# Designing a minibinder against an archaeal O-methyltransferase

A tyrosine stands on one helix of the target, where two helices of the starting binder both reach it. Nearby lie more aromatic rings and a stretch of hydrophobic strand surface. The target is an O-methyltransferase from a Candidatus Bathyarchaeota archaeon, and the binder has 88 residues.

Target sequence: MLNEKYQWDEIIGEALNNSLKLNIPSIRIEDAYVIYSVAYLTALKFGRLIAVDAGAGVGFSTIWMAKALYESGVEGKIYAIEREALRFRRLEDLVNKYYLNNLITPINGDALECIKGVGEELNLVFIDIDKEHYFDFFNEVKDKVIDGGVILAHNVKHHYGTVDAFLNEISKKNWKTIVVPTEEGVSISTKISDAR

Starting binder: MRSPVKELMERLFEAVKEERRERRRRRDDDGDDDDDDDDDDFDLFIQVMLILVKVLKVVLGIDDEEELQELLRMALRMKREFEREEGR

All structures and binding effects here are model predictions, and experiments might show otherwise. Each round changes the parent, meaning the best binder so far.

## Round 1

How does the Leu8Asn, Ile51Met variant bind compared with the parent?

Prediction: Far more weakly, with no reliable pose. In the parent, Leu8 on the first helix nestles among target Tyr36, Ser37, Tyr40 and Leu41, while Ile51 on the second meets target Val34 and Val180. A polar amide probably suits the first pocket poorly, though either change could be responsible.

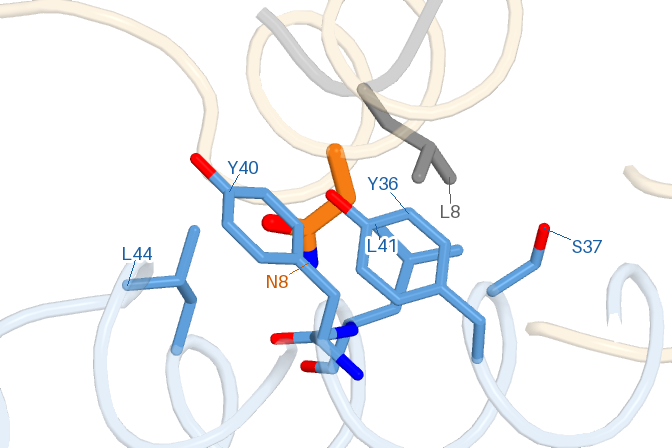
Leu8Asn, overlaid on the parent's pose, with the old side chain gray, the new one orange, and target Tyr36, Ser37, Tyr40, Leu41 and Leu44 blue. The close-ups each come from a single predicted structure, whose polar contacts are dashed; some don't hold up in repeat predictions, and the text doesn't count them.

## Round 2

Will the target be bound less tightly after Leu8Asp and Leu12Asn?

Prediction: Yes, far less tightly, and no dependable pose emerges. Leu12 sits one turn beyond Leu8, against target Tyr33 and Tyr36. Burying charged or polar groups in place of both leucines would likely cost water contacts with little in return.

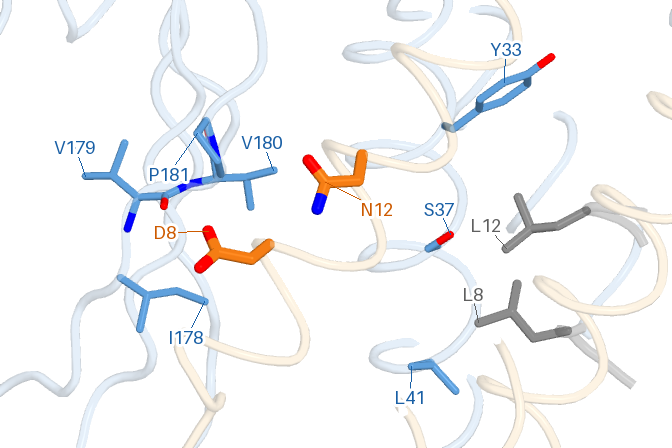
Leu8Asp and Leu12Asn, overlaid on the parent's pose, with target residues including Tyr33, Ser37 and Leu41.

## Round 3

Would Gly87Arg disrupt binding?

Prediction: No, it enhances binding, and this variant becomes the parent. Neither residue at this third-helix position keeps contact with the target. Binder Ile51 newly touches target Tyr33, but the contacts do not explain how so distant a change helps.

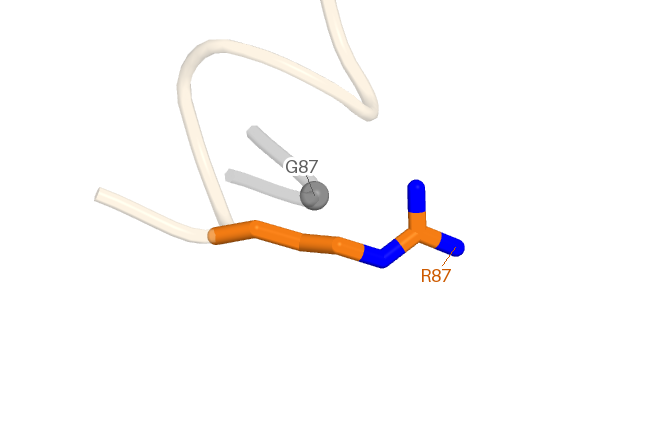
Gly87Arg, with no target residue near enough to draw.

## Round 4

How does the Pro4Leu variant bind compared with the parent?

Prediction: About as tightly, so the parent stays. Proline and leucine both rest against target Leu44 from the start of the first helix, suggesting that extra bulk adds little here.

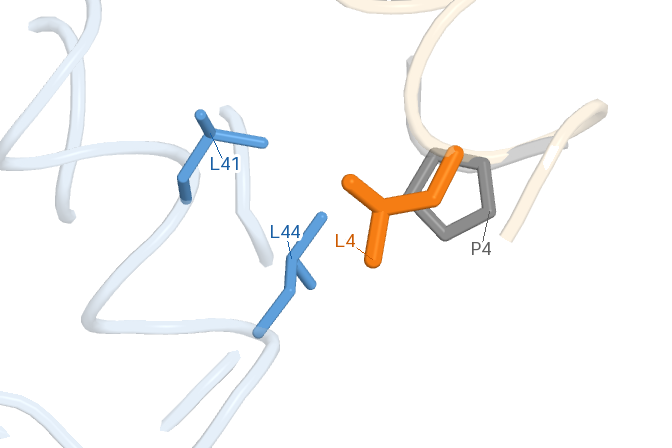
Pro4Leu beside target Leu41 and Leu44.

## Round 5

Will the target be bound less tightly after Arg11Asn and Val58Asp?

Prediction: Yes, much less tightly. Binder Arg11 lies against target Tyr36 and Tyr40 and forms a salt bridge with Glu71; asparagine keeps only a hydrogen bond to Glu71. On the second helix, Asp58 retains contact with target Lys176 but loses valine's packing on Ile178 and Ile188 and its backbone hydrogen bond to Thr190. Both losses plausibly matter.

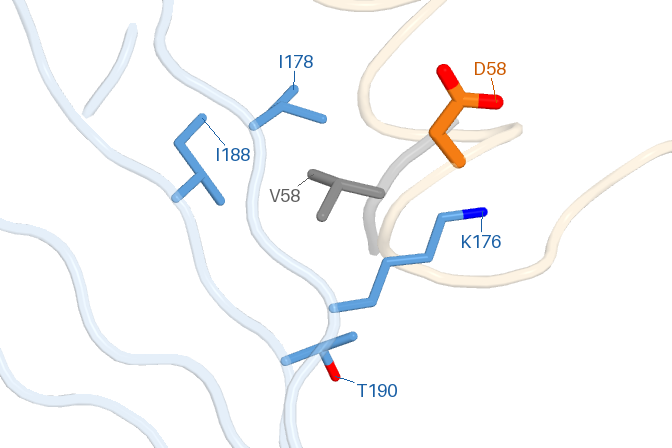
Val58Asp with target Lys176, Ile178, Ile188 and Thr190.

## Round 6

Would Val55Phe disrupt binding?

Prediction: Yes, binding weakens. Val55 on the second helix fits against target Ser37 and Val38, whereas phenylalanine meets Ile178 and Ile188. The binder shifts, and its Arg11 loses the salt bridge. The ring seems too large for the original fit.

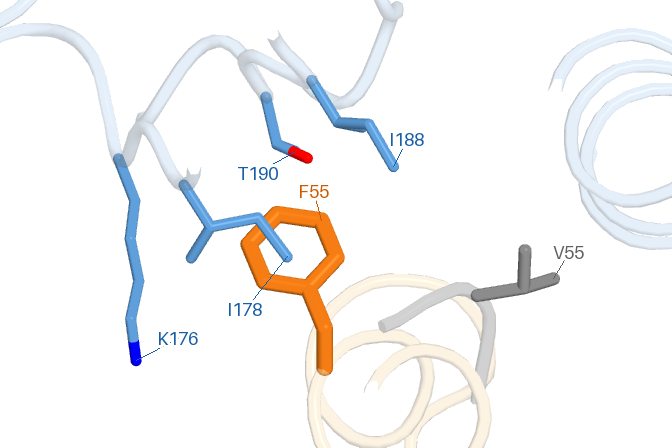
Val55Phe, with the old binder overlaid on the new pose, near target Lys176, Ile178, Ile188 and Thr190.

## Round 7

How does the Leu12Met, Arg21Tyr variant bind compared with the parent?

Prediction: More weakly. Met12 keeps leucine's contacts with target Tyr33 and Tyr36 and adds Ser37, but binder Ala15 loses touch with target Trp64. Position 21, further along the first helix, makes no lasting contact either way. Methionine may fit less snugly, though its effect is not isolated.

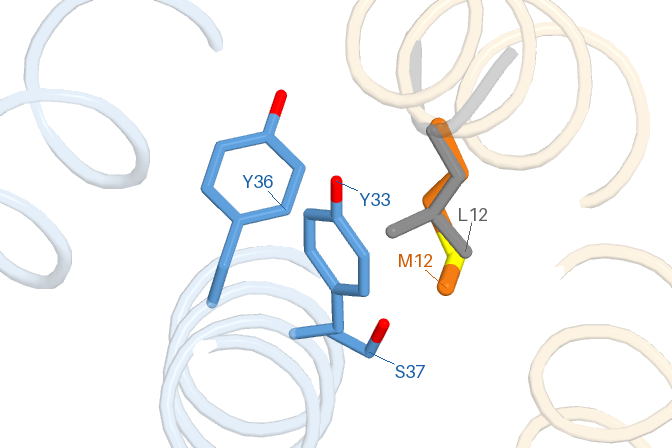
Leu12Met with target Tyr33, Tyr36 and Ser37.

## Round 8

Will the target be bound less tightly after Leu8Ala?

Prediction: Yes, far less tightly, with no trustworthy pose. This lone change shows the importance of Leu8. Alanine is nonpolar and favors helices, so the likely problem is the space it leaves among target Tyr36, Ser37, Tyr40 and Leu41.

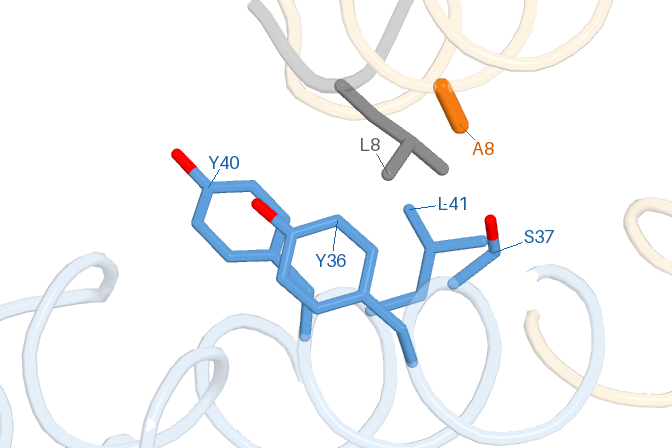
Leu8Ala with target Tyr36, Ser37, Tyr40 and Leu41.

## Round 9

Would Glu7His with Leu12Ile disrupt binding?

Prediction: Yes, severely, leaving the pose uncertain. In the parent, Glu7 only grazes target Tyr40, while Leu12 lies against Tyr33 and Tyr36. Isoleucine branches closer to the backbone and may sit badly there, but the histidine could also contribute.

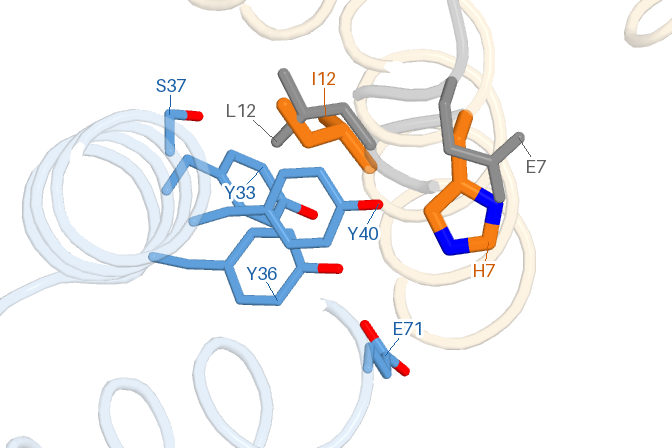
Leu12Ile and Glu7His with target Tyr33, Tyr36, Ser37, Tyr40 and Glu71.

## Round 10

How does the Arg11Ile, Val58Tyr variant bind compared with the parent?

Prediction: Much more weakly, without a convincing pose. Isoleucine cannot replace arginine's salt bridge to target Glu71, and tyrosine may crowd the spot valine occupies beside target Ile178 and Ile188. Their effects cannot be separated.

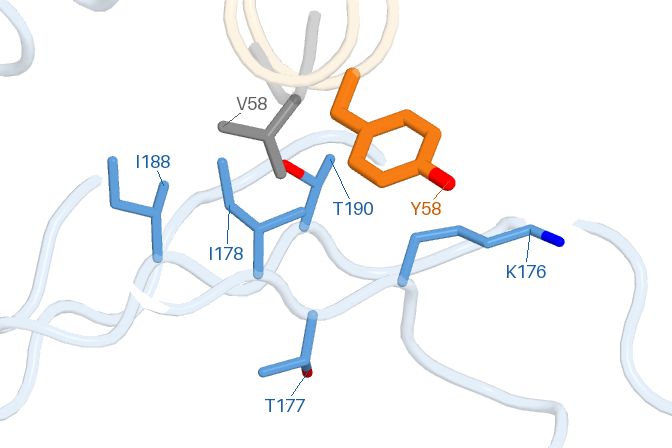
Val58Tyr with target Lys176, Thr177, Ile178, Ile188 and Thr190.

## Round 11

Will the target be bound less tightly after Leu12Phe?

Prediction: Yes, far less tightly, and the binder finds no reliable placement. An aromatic ring might seem a natural partner for target Tyr33 and Tyr36, yet this position apparently needs leucine's size and shape as well as its hydrophobicity.

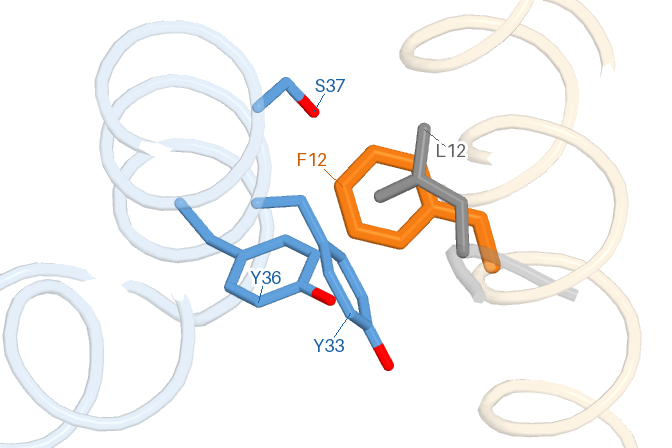
Leu12Phe with target Tyr33, Tyr36 and Ser37.

## Round 12

Would Ala15Leu with Val55Ile disrupt binding?

Prediction: No, it greatly enhances binding, and both changes enter the parent. Ala15 on the first helix reaches only target Trp64; leucine adds packing on Tyr33 and Tyr36, plus a backbone hydrogen bond to Tyr33. Ile55 keeps target Val38 and trades Ser37 for the hydrophobic Val34 and Ile188. Binder Glu18 also moves away from the like-charged target Asp9. Modest enlargement probably fills spare room, though neither change can claim the gain alone.

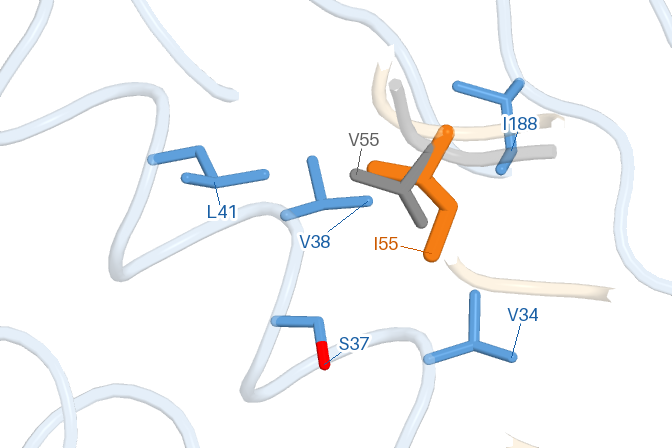
Val55Ile with target Val34, Ser37, Val38, Leu41 and Ile188.

## Round 13

How does the Pro4Gly, Arg88Gln variant bind compared with the parent?

Prediction: Much as the parent does, so neither change is kept. Glycine gives up proline's packing and just brushes target Tyr40 and Leu44. Binder Met1 settles against target Leu44 and Lys45, perhaps compensating. Position 88, at the chain's end, has no steady contact before or after.

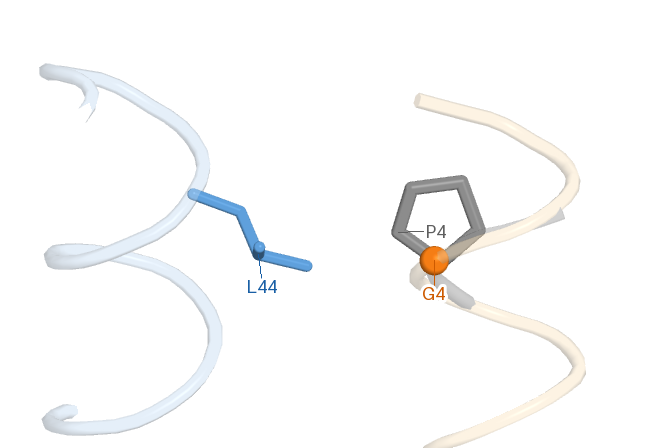
Pro4Gly beside target Leu44.

## Round 14

Will the target be bound less tightly after Pro4Gly and Asp34Glu?

Prediction: No, about equally tightly, and the parent stays. Binder Met1 again meets target Leu44 and Lys45 as position 4 loosens its contact. Position 34, in a binder loop, keeps its charge and still makes no lasting target contact.

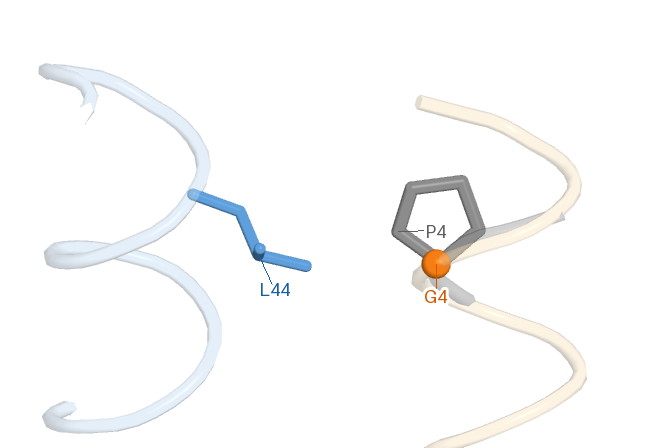
Pro4Gly with target Leu44.

## Round 15

Would Val48Gly with Val58Gln disrupt binding?

Prediction: Yes, badly. Glycine removes the second helix's Val48 contact with target Tyr33, and binder Leu12 loses that ring too. Gln58 keeps valine's contacts and adds hydrogen bonds to target Thr190 and the backbone of Lys176 and Ile188. Those bonds do not rescue the pair. Lost packing and glycine's helix-loosening tendency are plausible causes, though glutamine may share the blame.

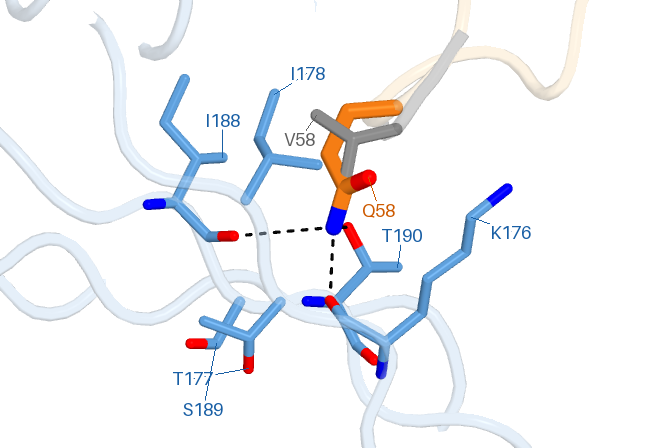
Val58Gln with target residues including Lys176, Ile178, Ile188 and Thr190.

## Round 16

How does the Met9Leu variant bind compared with the parent?

Prediction: More weakly. Neither side chain at this first-helix position holds a target contact. On the second helix, Ile55 loses target Ile188, Lys54 trades target Val180 for Ile178, and Ile51 gains target Val34. The effect looks indirect, perhaps through packing within the binder.

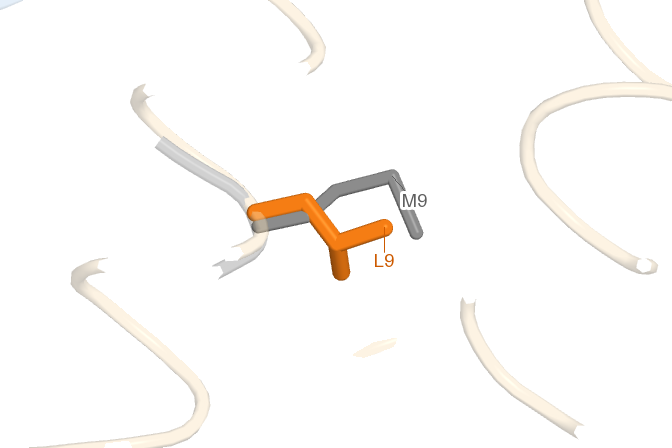
Met9Leu, with no target residue close enough to show.

## Round 17

Will the target be bound less tightly after Arg11His and Leu15Ile?

Prediction: Yes, much less tightly. The binder shifts: His11 meets target Tyr33 instead of Tyr36, Tyr40 and Glu71, while Ile15 leaves the aromatic cluster for target Glu30 and Thr182. Binder Leu8 also loses target Tyr36 and Tyr40. The lost salt bridge and altered branching could each unseat the helix.

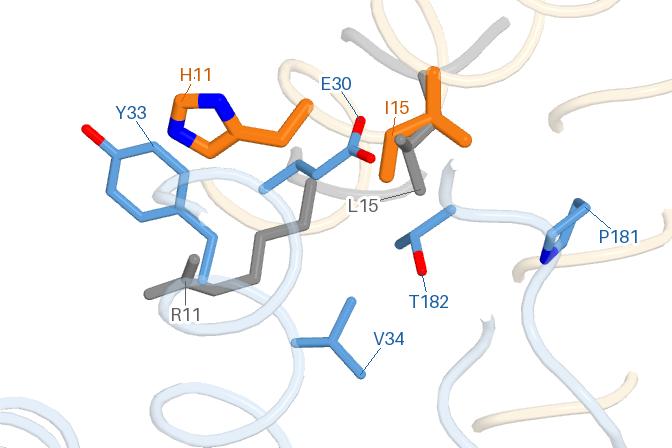
Leu15Ile and Arg11His, with the old binder overlaid on the new pose, near target Glu30, Tyr33, Val34, Pro181 and Thr182.

## What does this target want from a binder?

The best design is the round 12 variant, carrying Ala15Leu, Val55Ile and Gly87Arg. It is predicted to bind far better than the starting binder, with a confidently modelled interface.

Final binder: MRSPVKELMERLFELVKEERRERRRRRDDDGDDDDDDDDDDFDLFIQVMLILVKILKVVLGIDDEEELQELLRMALRMKREFEREERR

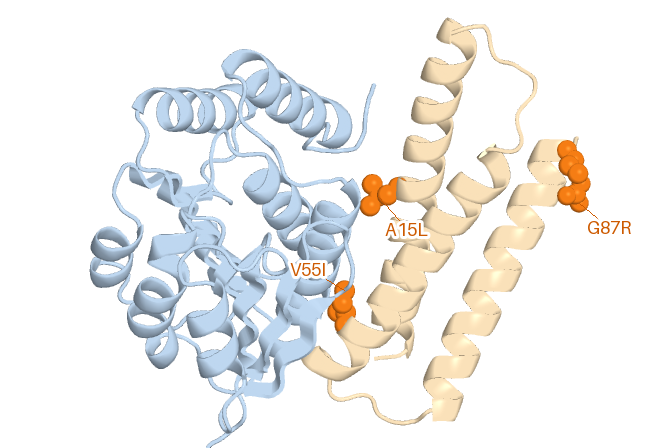
The final complex, with the target pale blue, the binder pale orange, and side chains that differ from the start as orange spheres.

On the binder's first helix, the predictions favor leucines at 8, 12 and 15, against the target surface formed by Tyr33, Tyr36, Tyr40 and Trp64. Single changes give the clearest evidence for Leu8 and Leu12. They also favor Arg11, whose long side chain spans tyrosines and pairs with target Glu71, although it is only ever replaced alongside another change.

On the second helix, they favor compact, branched hydrophobic residues: Val48 against target Tyr33, Ile51 against Val180, Ile55 among Val34, Val38 and Ile188, and Val58 against Ile178 and Ile188. This support comes mostly from paired changes. Binder position 4 is tolerant, while positions 9 and 87 can influence predicted binding without steady contact.

The predictions argue against shrinking Leu8, putting phenylalanine at 12 or 55, and, less directly, placing polar groups at the leucine positions or giving up the salt bridge.